# Mutating a minibinder against a Brassicaceae MATH domain-containing protein

The target was a MATH domain-containing protein from Brassicaceae, or possibly one domain of it.

Target sequence: MEFVSRLFEKHPEVALEFRSKNPHLRTGYINVLLRLTQKLGKSPQELSNDELSDAGVALTYMADAGFDMGWLDKILEEVKEKKKKEEACLARLQEMKEQLKPLKQKCLELEAQVDKEKAELLEARAPHSFDQYLSS

Starting binder: SIEEIEEKIRQAEENLAYFQQEYDTLARRLRRLRRRRHNHDDEEEEEDIEELLEFLEILIKYTRIIIAQLKDQLN

The two are predicted to dock like this:
Amino acid sequence: MEFVSRLFEKHPEVALEFRSKNPHLRTGYINVLLRLTQKLGKSPQELSNDELSDAGVALTYMADAGFDMGWLDKILEEVKEKKKKEEACLARLQEMKEQLKPLKQKCLELEAQVDKEKAELLEARAPHSFDQYLSS
Amino acid sequence: SIEEIEEKIRQAEENLAYFQQEYDTLARRLRRLRRRRHNHDDEEEEEDIEELLEFLEILIKYTRIIIAQLKDQLN
Repeated sequence: MEFVSRLFEKHPEVALEFRSKNPHLRTGYINVLLRLTQKLGKSPQELSNDELSDAGVALTYMADAGFDMGWLDKILEEVKEKKKKEEACLARLQEMKEQLKPLKQKCLELEAQVDKEKAELLEARAPHSFDQYLSS
Repeated sequence: SIEEIEEKIRQAEENLAYFQQEYDTLARRLRRLRRRRHNHDDEEEEEDIEELLEFLEILIKYTRIIIAQLKDQLN
């Protein structure tokens, strides 16, 4: 509800528009406007594409009834753009994670090769024992 | 013009009265719902009414602000 309050702080003139509408439908318009503004206050990841479509239909319904909905149209488009950006970013993150997996595996394989070479180097440097020749 | 401002004030005061009437009606319905046995449908209706009451409080607040601003323009 705080988001709804902030919207009406910026656009208080909407409250005056209810007088010019069919009085038998005013409570219905109040409810549609409430639900529309609540949807627009959700984060892009909380809003499904179906909810965005429903918001567009509600906005058209209010506009057809004579409400000036230009400010809500702008907000709806901004929400759509934020949702697009979020989805693209998540896709890029997933691709980067898949690219990282084989690189980490290669690092583990190289570390194993380094350990193997270190062991071979230590064996080559080991002092030679001649005790078996002297015993014989 | 003065006539245009006076007409806007009259319309805003009519809307304010309407919003207050709707608030009072929904508040009475909410109190009745809270006193009887609840089922799933009643709980959803209570939540819907509670949200509408909060929204009406916002509408009432800003309608009063607009009326005050319009009356200041006449002075």

All structures here were modelled, and every effect on binding was predicted from them rather than measured.

## E54T

The first mutation put threonine in place of E54, a residue on the binder's second helix that rested against the target's M1. Predicted affinity was lower, and the starting design remained the baseline.

The variant could not be placed reliably on the target. Threonine is shorter than glutamate and less suited to a helix, either of which may have mattered.

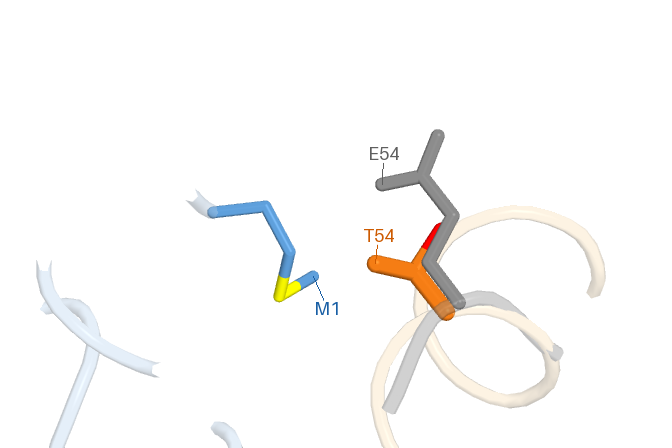
E54T overlaid on the baseline pose near target M1, with the old side chain gray, the new one orange and the target blue. Throughout, dashed lines are the polar contacts of just the one model drawn; the text follows the consensus of the predictions, so the two can differ.

## D48N

Binder D48, also on helix 2, formed a salt bridge with target R35. Swapping it for asparagine left predicted affinity about the same, and the baseline stood.

N48 hydrogen-bonded to the same arginine, so a neutral polar contact apparently served about as well as the charged one.

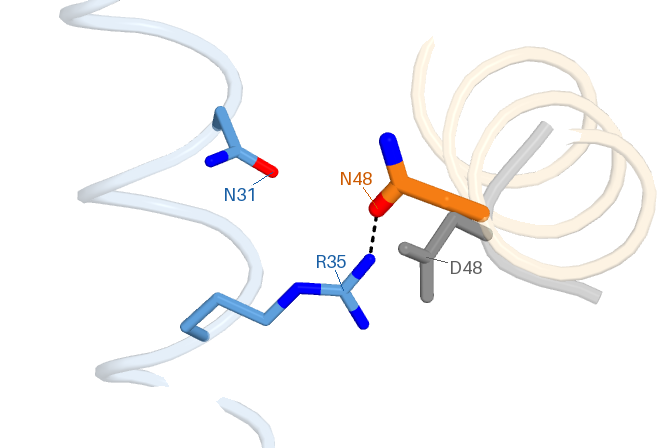
D48N beside target N31 and R35.

## I66L

Farther along helix 2, I66 lay against target P12 and L16. Its isomer leucine made no appreciable difference to predicted affinity and was not adopted.

L66 kept those contacts and reached target E13, while binder N15 lost backbone hydrogen bonds to target L16 and R19. Gains and losses may have cancelled.

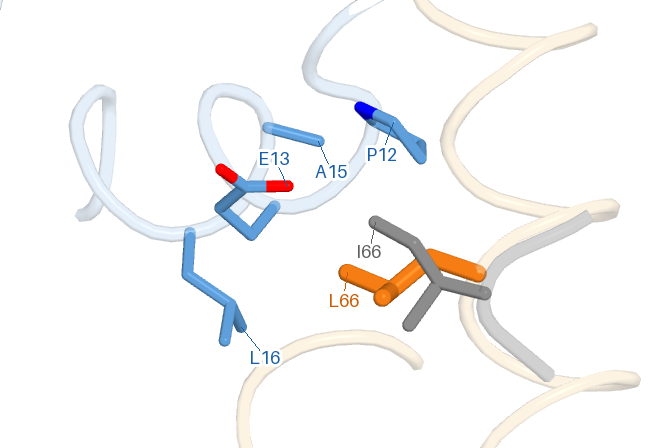
I66L with target P12, E13, A15 and L16.

## Y62A

The binder's Y62, on helix 2, touched target F8, E9 and P12. Trimming it to alanine was computed to be strongly favorable, and this variant became the baseline.

A62 touched only target P12, but new contacts appeared along the helix. Binder K61 formed a salt bridge with target E9, and binder E51 hydrogen-bonded to target Q38. The bulky ring may have kept the helix from settling, a reminder that a side chain can touch a broad surface and still fit it poorly.

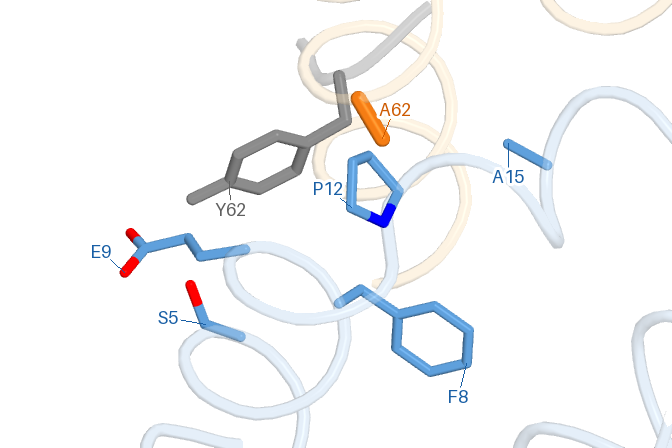
Y62A among target S5, F8, E9, P12 and A15.

## F55W

F55, on the binder's second helix, sat in a hydrophobic patch made of target V4, F8, I30, L33 and L34. With tryptophan there, predicted affinity was much lower, so phenylalanine stayed.

No dependable bound structure emerged. The larger indole ring plausibly demanded more room than the patch offered.

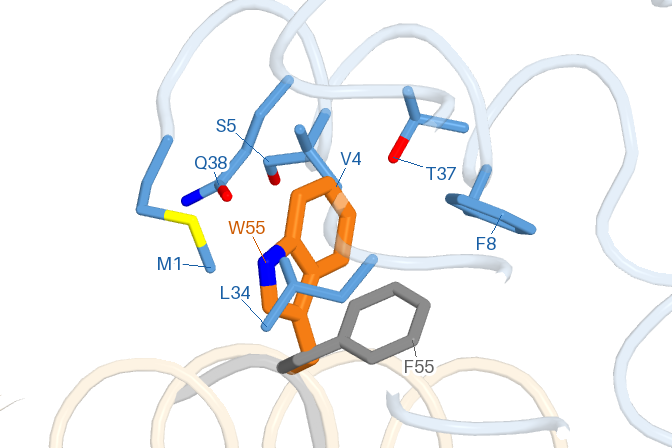
F55W overlaid on the baseline pose near target V4, F8, L34 and T37.

## F19Y

On helix 1, binder F19 leaned on target F18 and I30. Tyrosine added a hydroxyl to its ring. The mutation was computed to be highly unfavorable and was dropped.

The modelled complex was too uncertain to show why. One possibility is that the hydroxyl had to give up water among nonpolar neighbors without gaining a hydrogen bond in return.

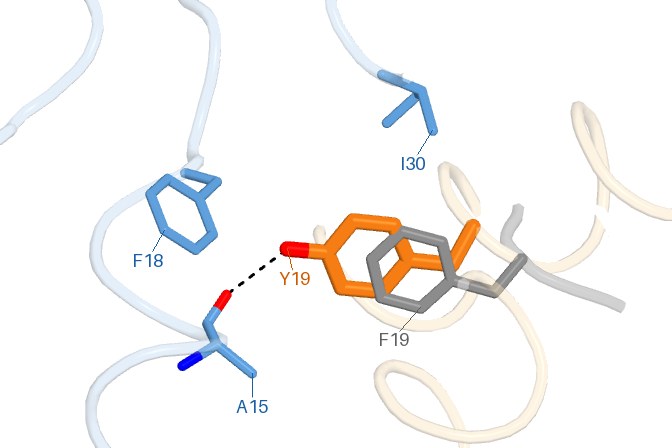
F19Y beside target A15, F18 and I30.

## I65R

Arginine replaced I65, a helix 2 residue with no consistent target contact. Predicted affinity was essentially unchanged, and the baseline kept isoleucine.

R65 lay against target E9 and hydrogen-bonded to its backbone, but binder K61 lost its salt bridge to that glutamate. The variant seems to have traded one interaction for another.

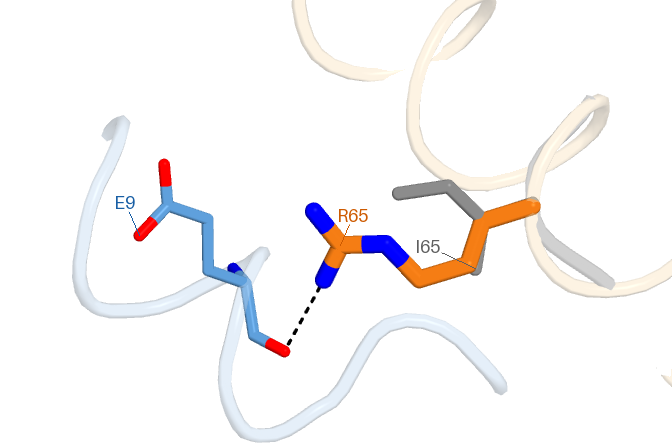
I65R next to target E9.

## A62G

Binder A62 touched target P12 in the baseline, and mutation to glycine removed its methyl group. Predicted affinity came out far lower, and alanine was retained.

There was no trustworthy pose to inspect. Glycine offers less packing surface and tends to loosen helices. Together with Y62A, this suggests that the position suits a small side chain that still supports the helix.

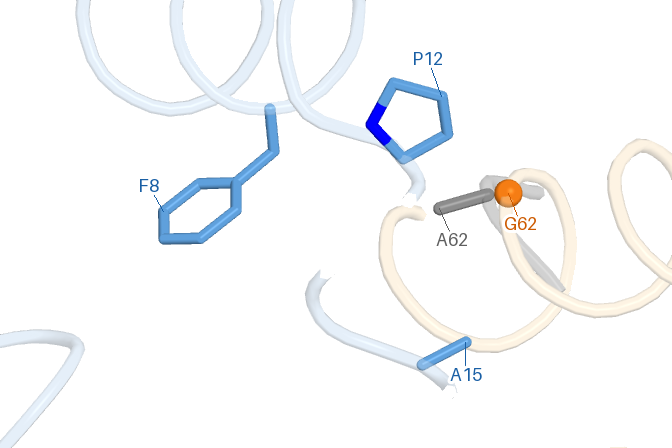
A62G with target F8, P12 and A15.

## E14Y and E54Y

Two binder glutamates became tyrosines: E14 on helix 1, which had no stable target contact in this baseline, and E54, which touched target M1. The pair was computed to be very unfavorable and was discarded.

The binder's placement was uncertain, leaving no contacts to explain the result. Added bulk or lost negative charge at either site could have been responsible.

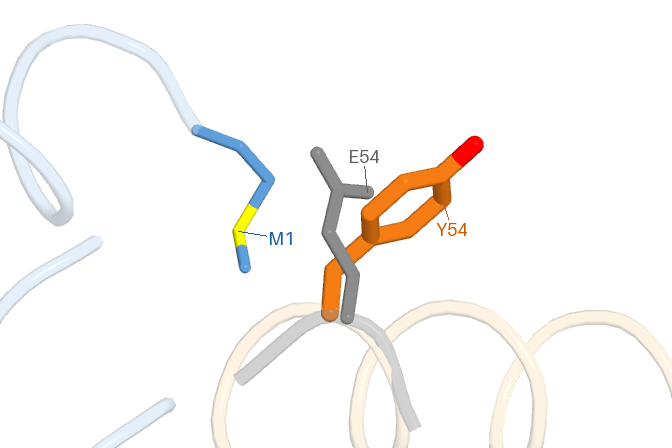
E54Y overlaid on the baseline pose beside target M1.

## Q11I, E22D and I66L

This variant altered both helices. Binder Q11 had touched target R19, binder E22 had hydrogen-bonded to target T27, and binder I66 had rested on target P12, E13 and L16. With isoleucine, aspartate and leucine in their respective places, predicted affinity was much higher. All three mutations entered the baseline.

I11 added a hydrophobic contact with target L16. The shorter D22 switched partners, forming a salt bridge with target R26 and touching target I30, while L66 kept target P12 and E13. Binder Y18 also shifted from target T27 and I30 toward K21. Since I66L alone had been neutral in the starting design, the helix 1 mutations are plausible contributors, but neither was tested separately.

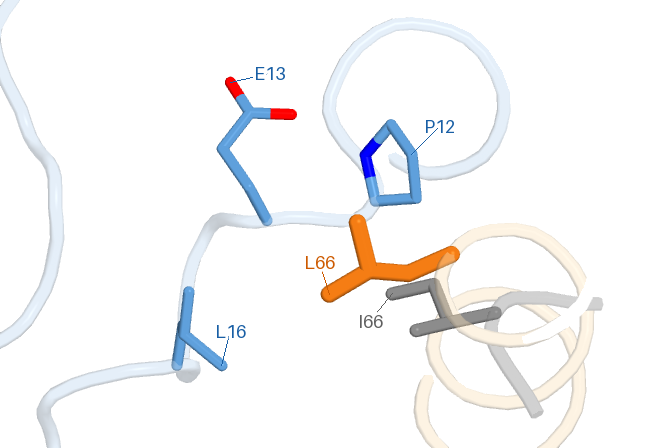
I66L against target P12, E13 and L16.

## F55V and L66D

Valine replaced binder F55 in the target's hydrophobic patch, and aspartate replaced binder L66 beside target P12 and E13. Together they were computed to be strongly unfavorable, and the baseline held.

Modelling gave no convincing complex. Valine may have underfilled the patch, and aspartate would have brought a negative charge close to target E13. Either could account for the loss.

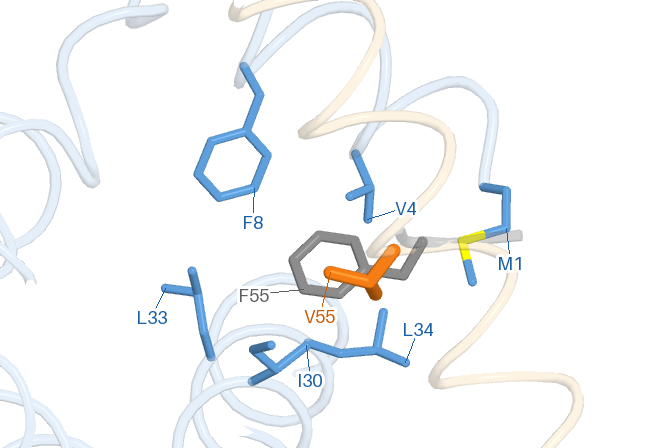
F55V overlaid on the baseline pose among target V4, F8, I30, L33 and L34.

## N15M, L52S and I58M

On helix 1, binder N15 hydrogen-bonded to the backbone of target A15 and L16. On helix 2, L52 touched target I30 and N31, and I58 touched target S5 and F8. Putting methionine at 15 and 58 and serine at 52 sent predicted affinity far lower, so none was kept.

With no reliable pose, the cause remained open. Methionine cannot reproduce asparagine's amide hydrogen bonds, serine gives up most of leucine's nonpolar surface, and a flexible side chain at 58 might fit less snugly.

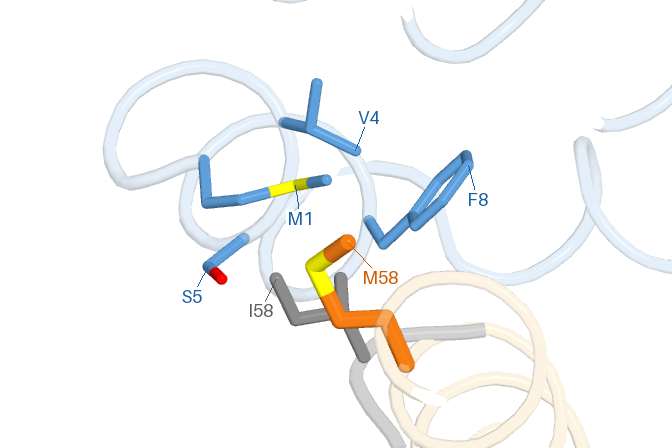
I58M near target M1, V4, S5 and F8.

## Y18D and D48N

Binder Y18, on helix 1, lay against target K21 and R26, while binder D48 still paired with target R35. Changing them to aspartate and asparagine, respectively, was computed to be favorable, and the variant became the new baseline.

D18 formed salt bridges with target K21 and R26, whereas N48 only grazed target R35. Binder N15 moved a backbone hydrogen bond from target L16 to F18. An acid between two basic residues is an appealing explanation, especially as D48N had been neutral earlier, though Y18D was never tried alone.

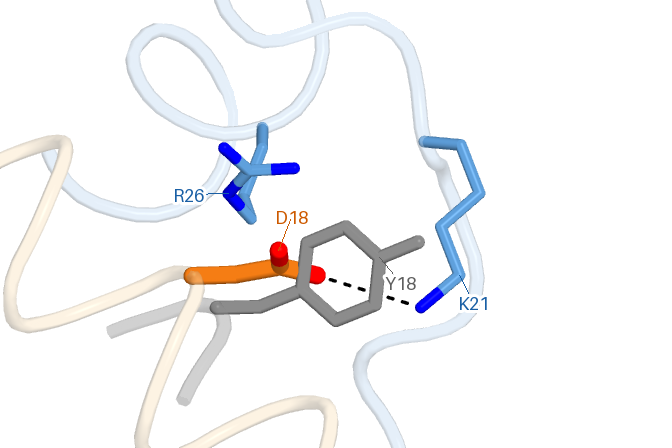
Y18D with target K21 and R26.

## E51D and L59F

On helix 2, binder E51 made a salt bridge with target R35 and a hydrogen bond to target Q38, and binder L59 touched target I30. The first was shortened to aspartate and the second enlarged to phenylalanine. Predicted affinity was lower, and the pair was set aside.

D51 kept the salt bridge but lost the hydrogen bond. F59 met target F8, V14 and F18 instead of I30, and binder I58 lost contact with target F8. The acid may have been too short, or the ring may have displaced its neighbor.

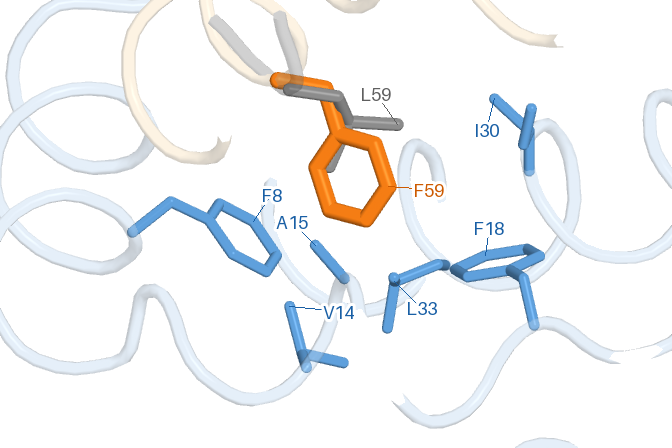
L59F among target F8, V14, F18 and I30.

## N15D, E51I and L52N

Binder N15 now hydrogen-bonded to the backbone of target A15 and F18. Binder E51 engaged target R35 and Q38, and binder L52 rested on target I30, N31 and L34. Replacing them with aspartate, isoleucine and asparagine was computed to be highly unfavorable, leaving the baseline intact.

D15 gained a salt bridge with target R19 but lost the backbone hydrogen bonds, perhaps because aspartate lacks asparagine's side-chain donor. I51 and N52 made only glancing contact with the target. The new charge pair apparently could not offset the combined losses.

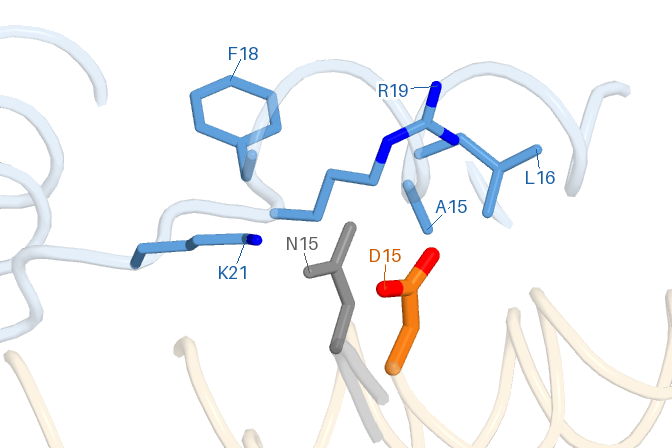
N15D beside target A15, L16, F18, R19 and K21.

## D22E, E54Q and F55M

Binder D22 paired with target R26, binder E54 touched target M1, and binder F55 filled the hydrophobic patch. They became glutamate, glutamine and methionine. The variant had lower predicted affinity and was not carried forward.

The contacts did not explain this. E22 kept the salt bridge and added hydrogen bonds to target T27, while Q54 and M55 touched the same residues as their predecessors. Methionine might fill the patch less well than a rigid ring, but its effect was not isolated.

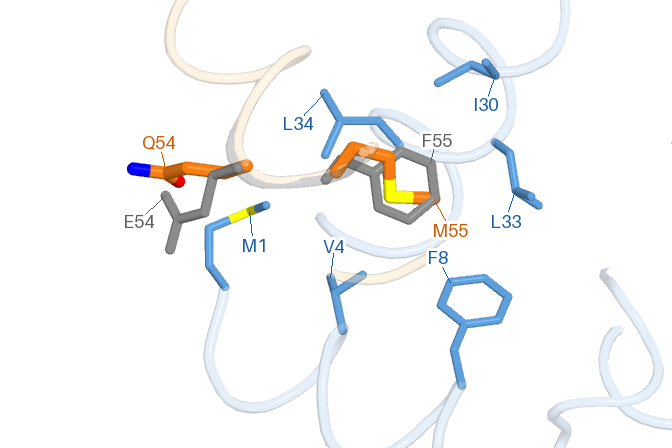
F55M and E54Q with target M1, V4, F8, I30, L33 and L34.

## F55Y

Tyrosine was placed at binder position 55, where phenylalanine contacted target V4, F8, I30, L33 and L34. This mutation was computed to be unfavorable, and F55 remained.

Y55 preserved those contacts, reached target M1, and hydrogen-bonded to target T37 and the backbone of target L33. Those bonds may not have repaid the cost of burying a hydroxyl in a largely nonpolar site.

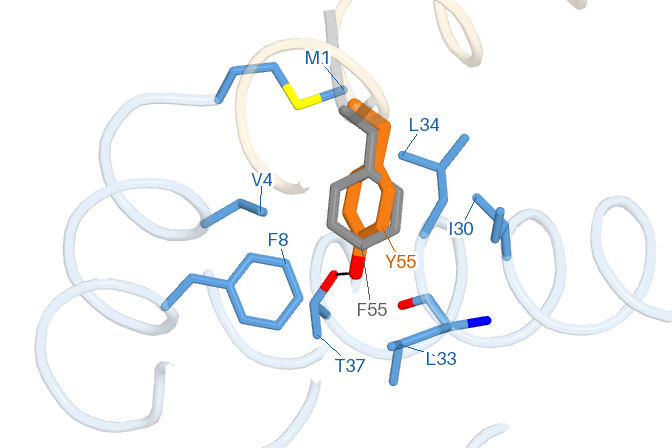
F55Y among target V4, F8, I30, L33, L34 and T37.

## The final design

The best design combined Q11I, Y18D, D48N, E22D, Y62A and I66L. Its predicted affinity was much higher than that of the starting binder, and its interface was modelled with confidence.

Final binder: SIEEIEEKIRIAEENLADFQQDYDTLARRLRRLRRRRHNHDDEEEEENIEELLEFLEILIKATRILIAQLKDQLN

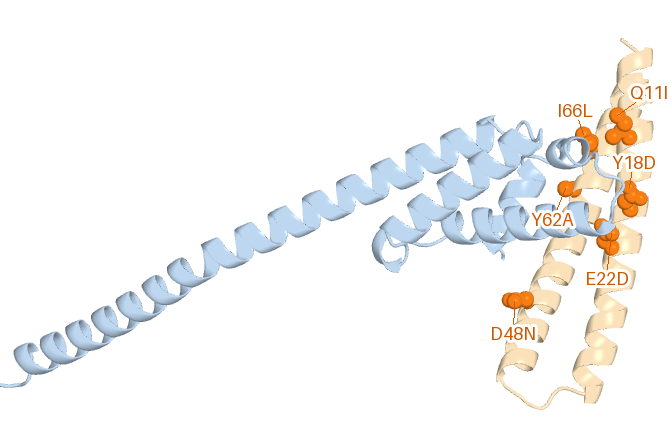
The final complex, with the target pale blue, the binder pale orange and the side chains that differ from the start as orange spheres.

## What this target wants from a binder

The predictions favor a hydrophobic center, with binder F55 in the patch formed by target V4, F8, I30, L33 and L34, supported by binder F19, L52, I58 and L59. Near target P12, they favor alanine at binder position 62 over both tyrosine and glycine, with leucine or isoleucine at 66.

On helix 1, the favored design offers aspartates at 18 and 22 to the basic patch of target K21 and R26, isoleucine at 11 to target L16, and asparagine at 15 to the target backbone. On helix 2, it keeps glutamate at 51, long enough to reach both target R35 and Q38. These preferences are less certain because they came from combined mutations. Binder positions 48 and 65 tolerated the polar substitutions tried.

The predictions argue against adding a hydroxyl to binder F19 or F55, putting tryptophan at 55, or putting threonine at 54. Variants that included a polar residue at 52, a smaller one at 55 or an acid at 66 also fared poorly. Overall, they favor closely fitting nonpolar side chains in the center, with complementary charges around the edge.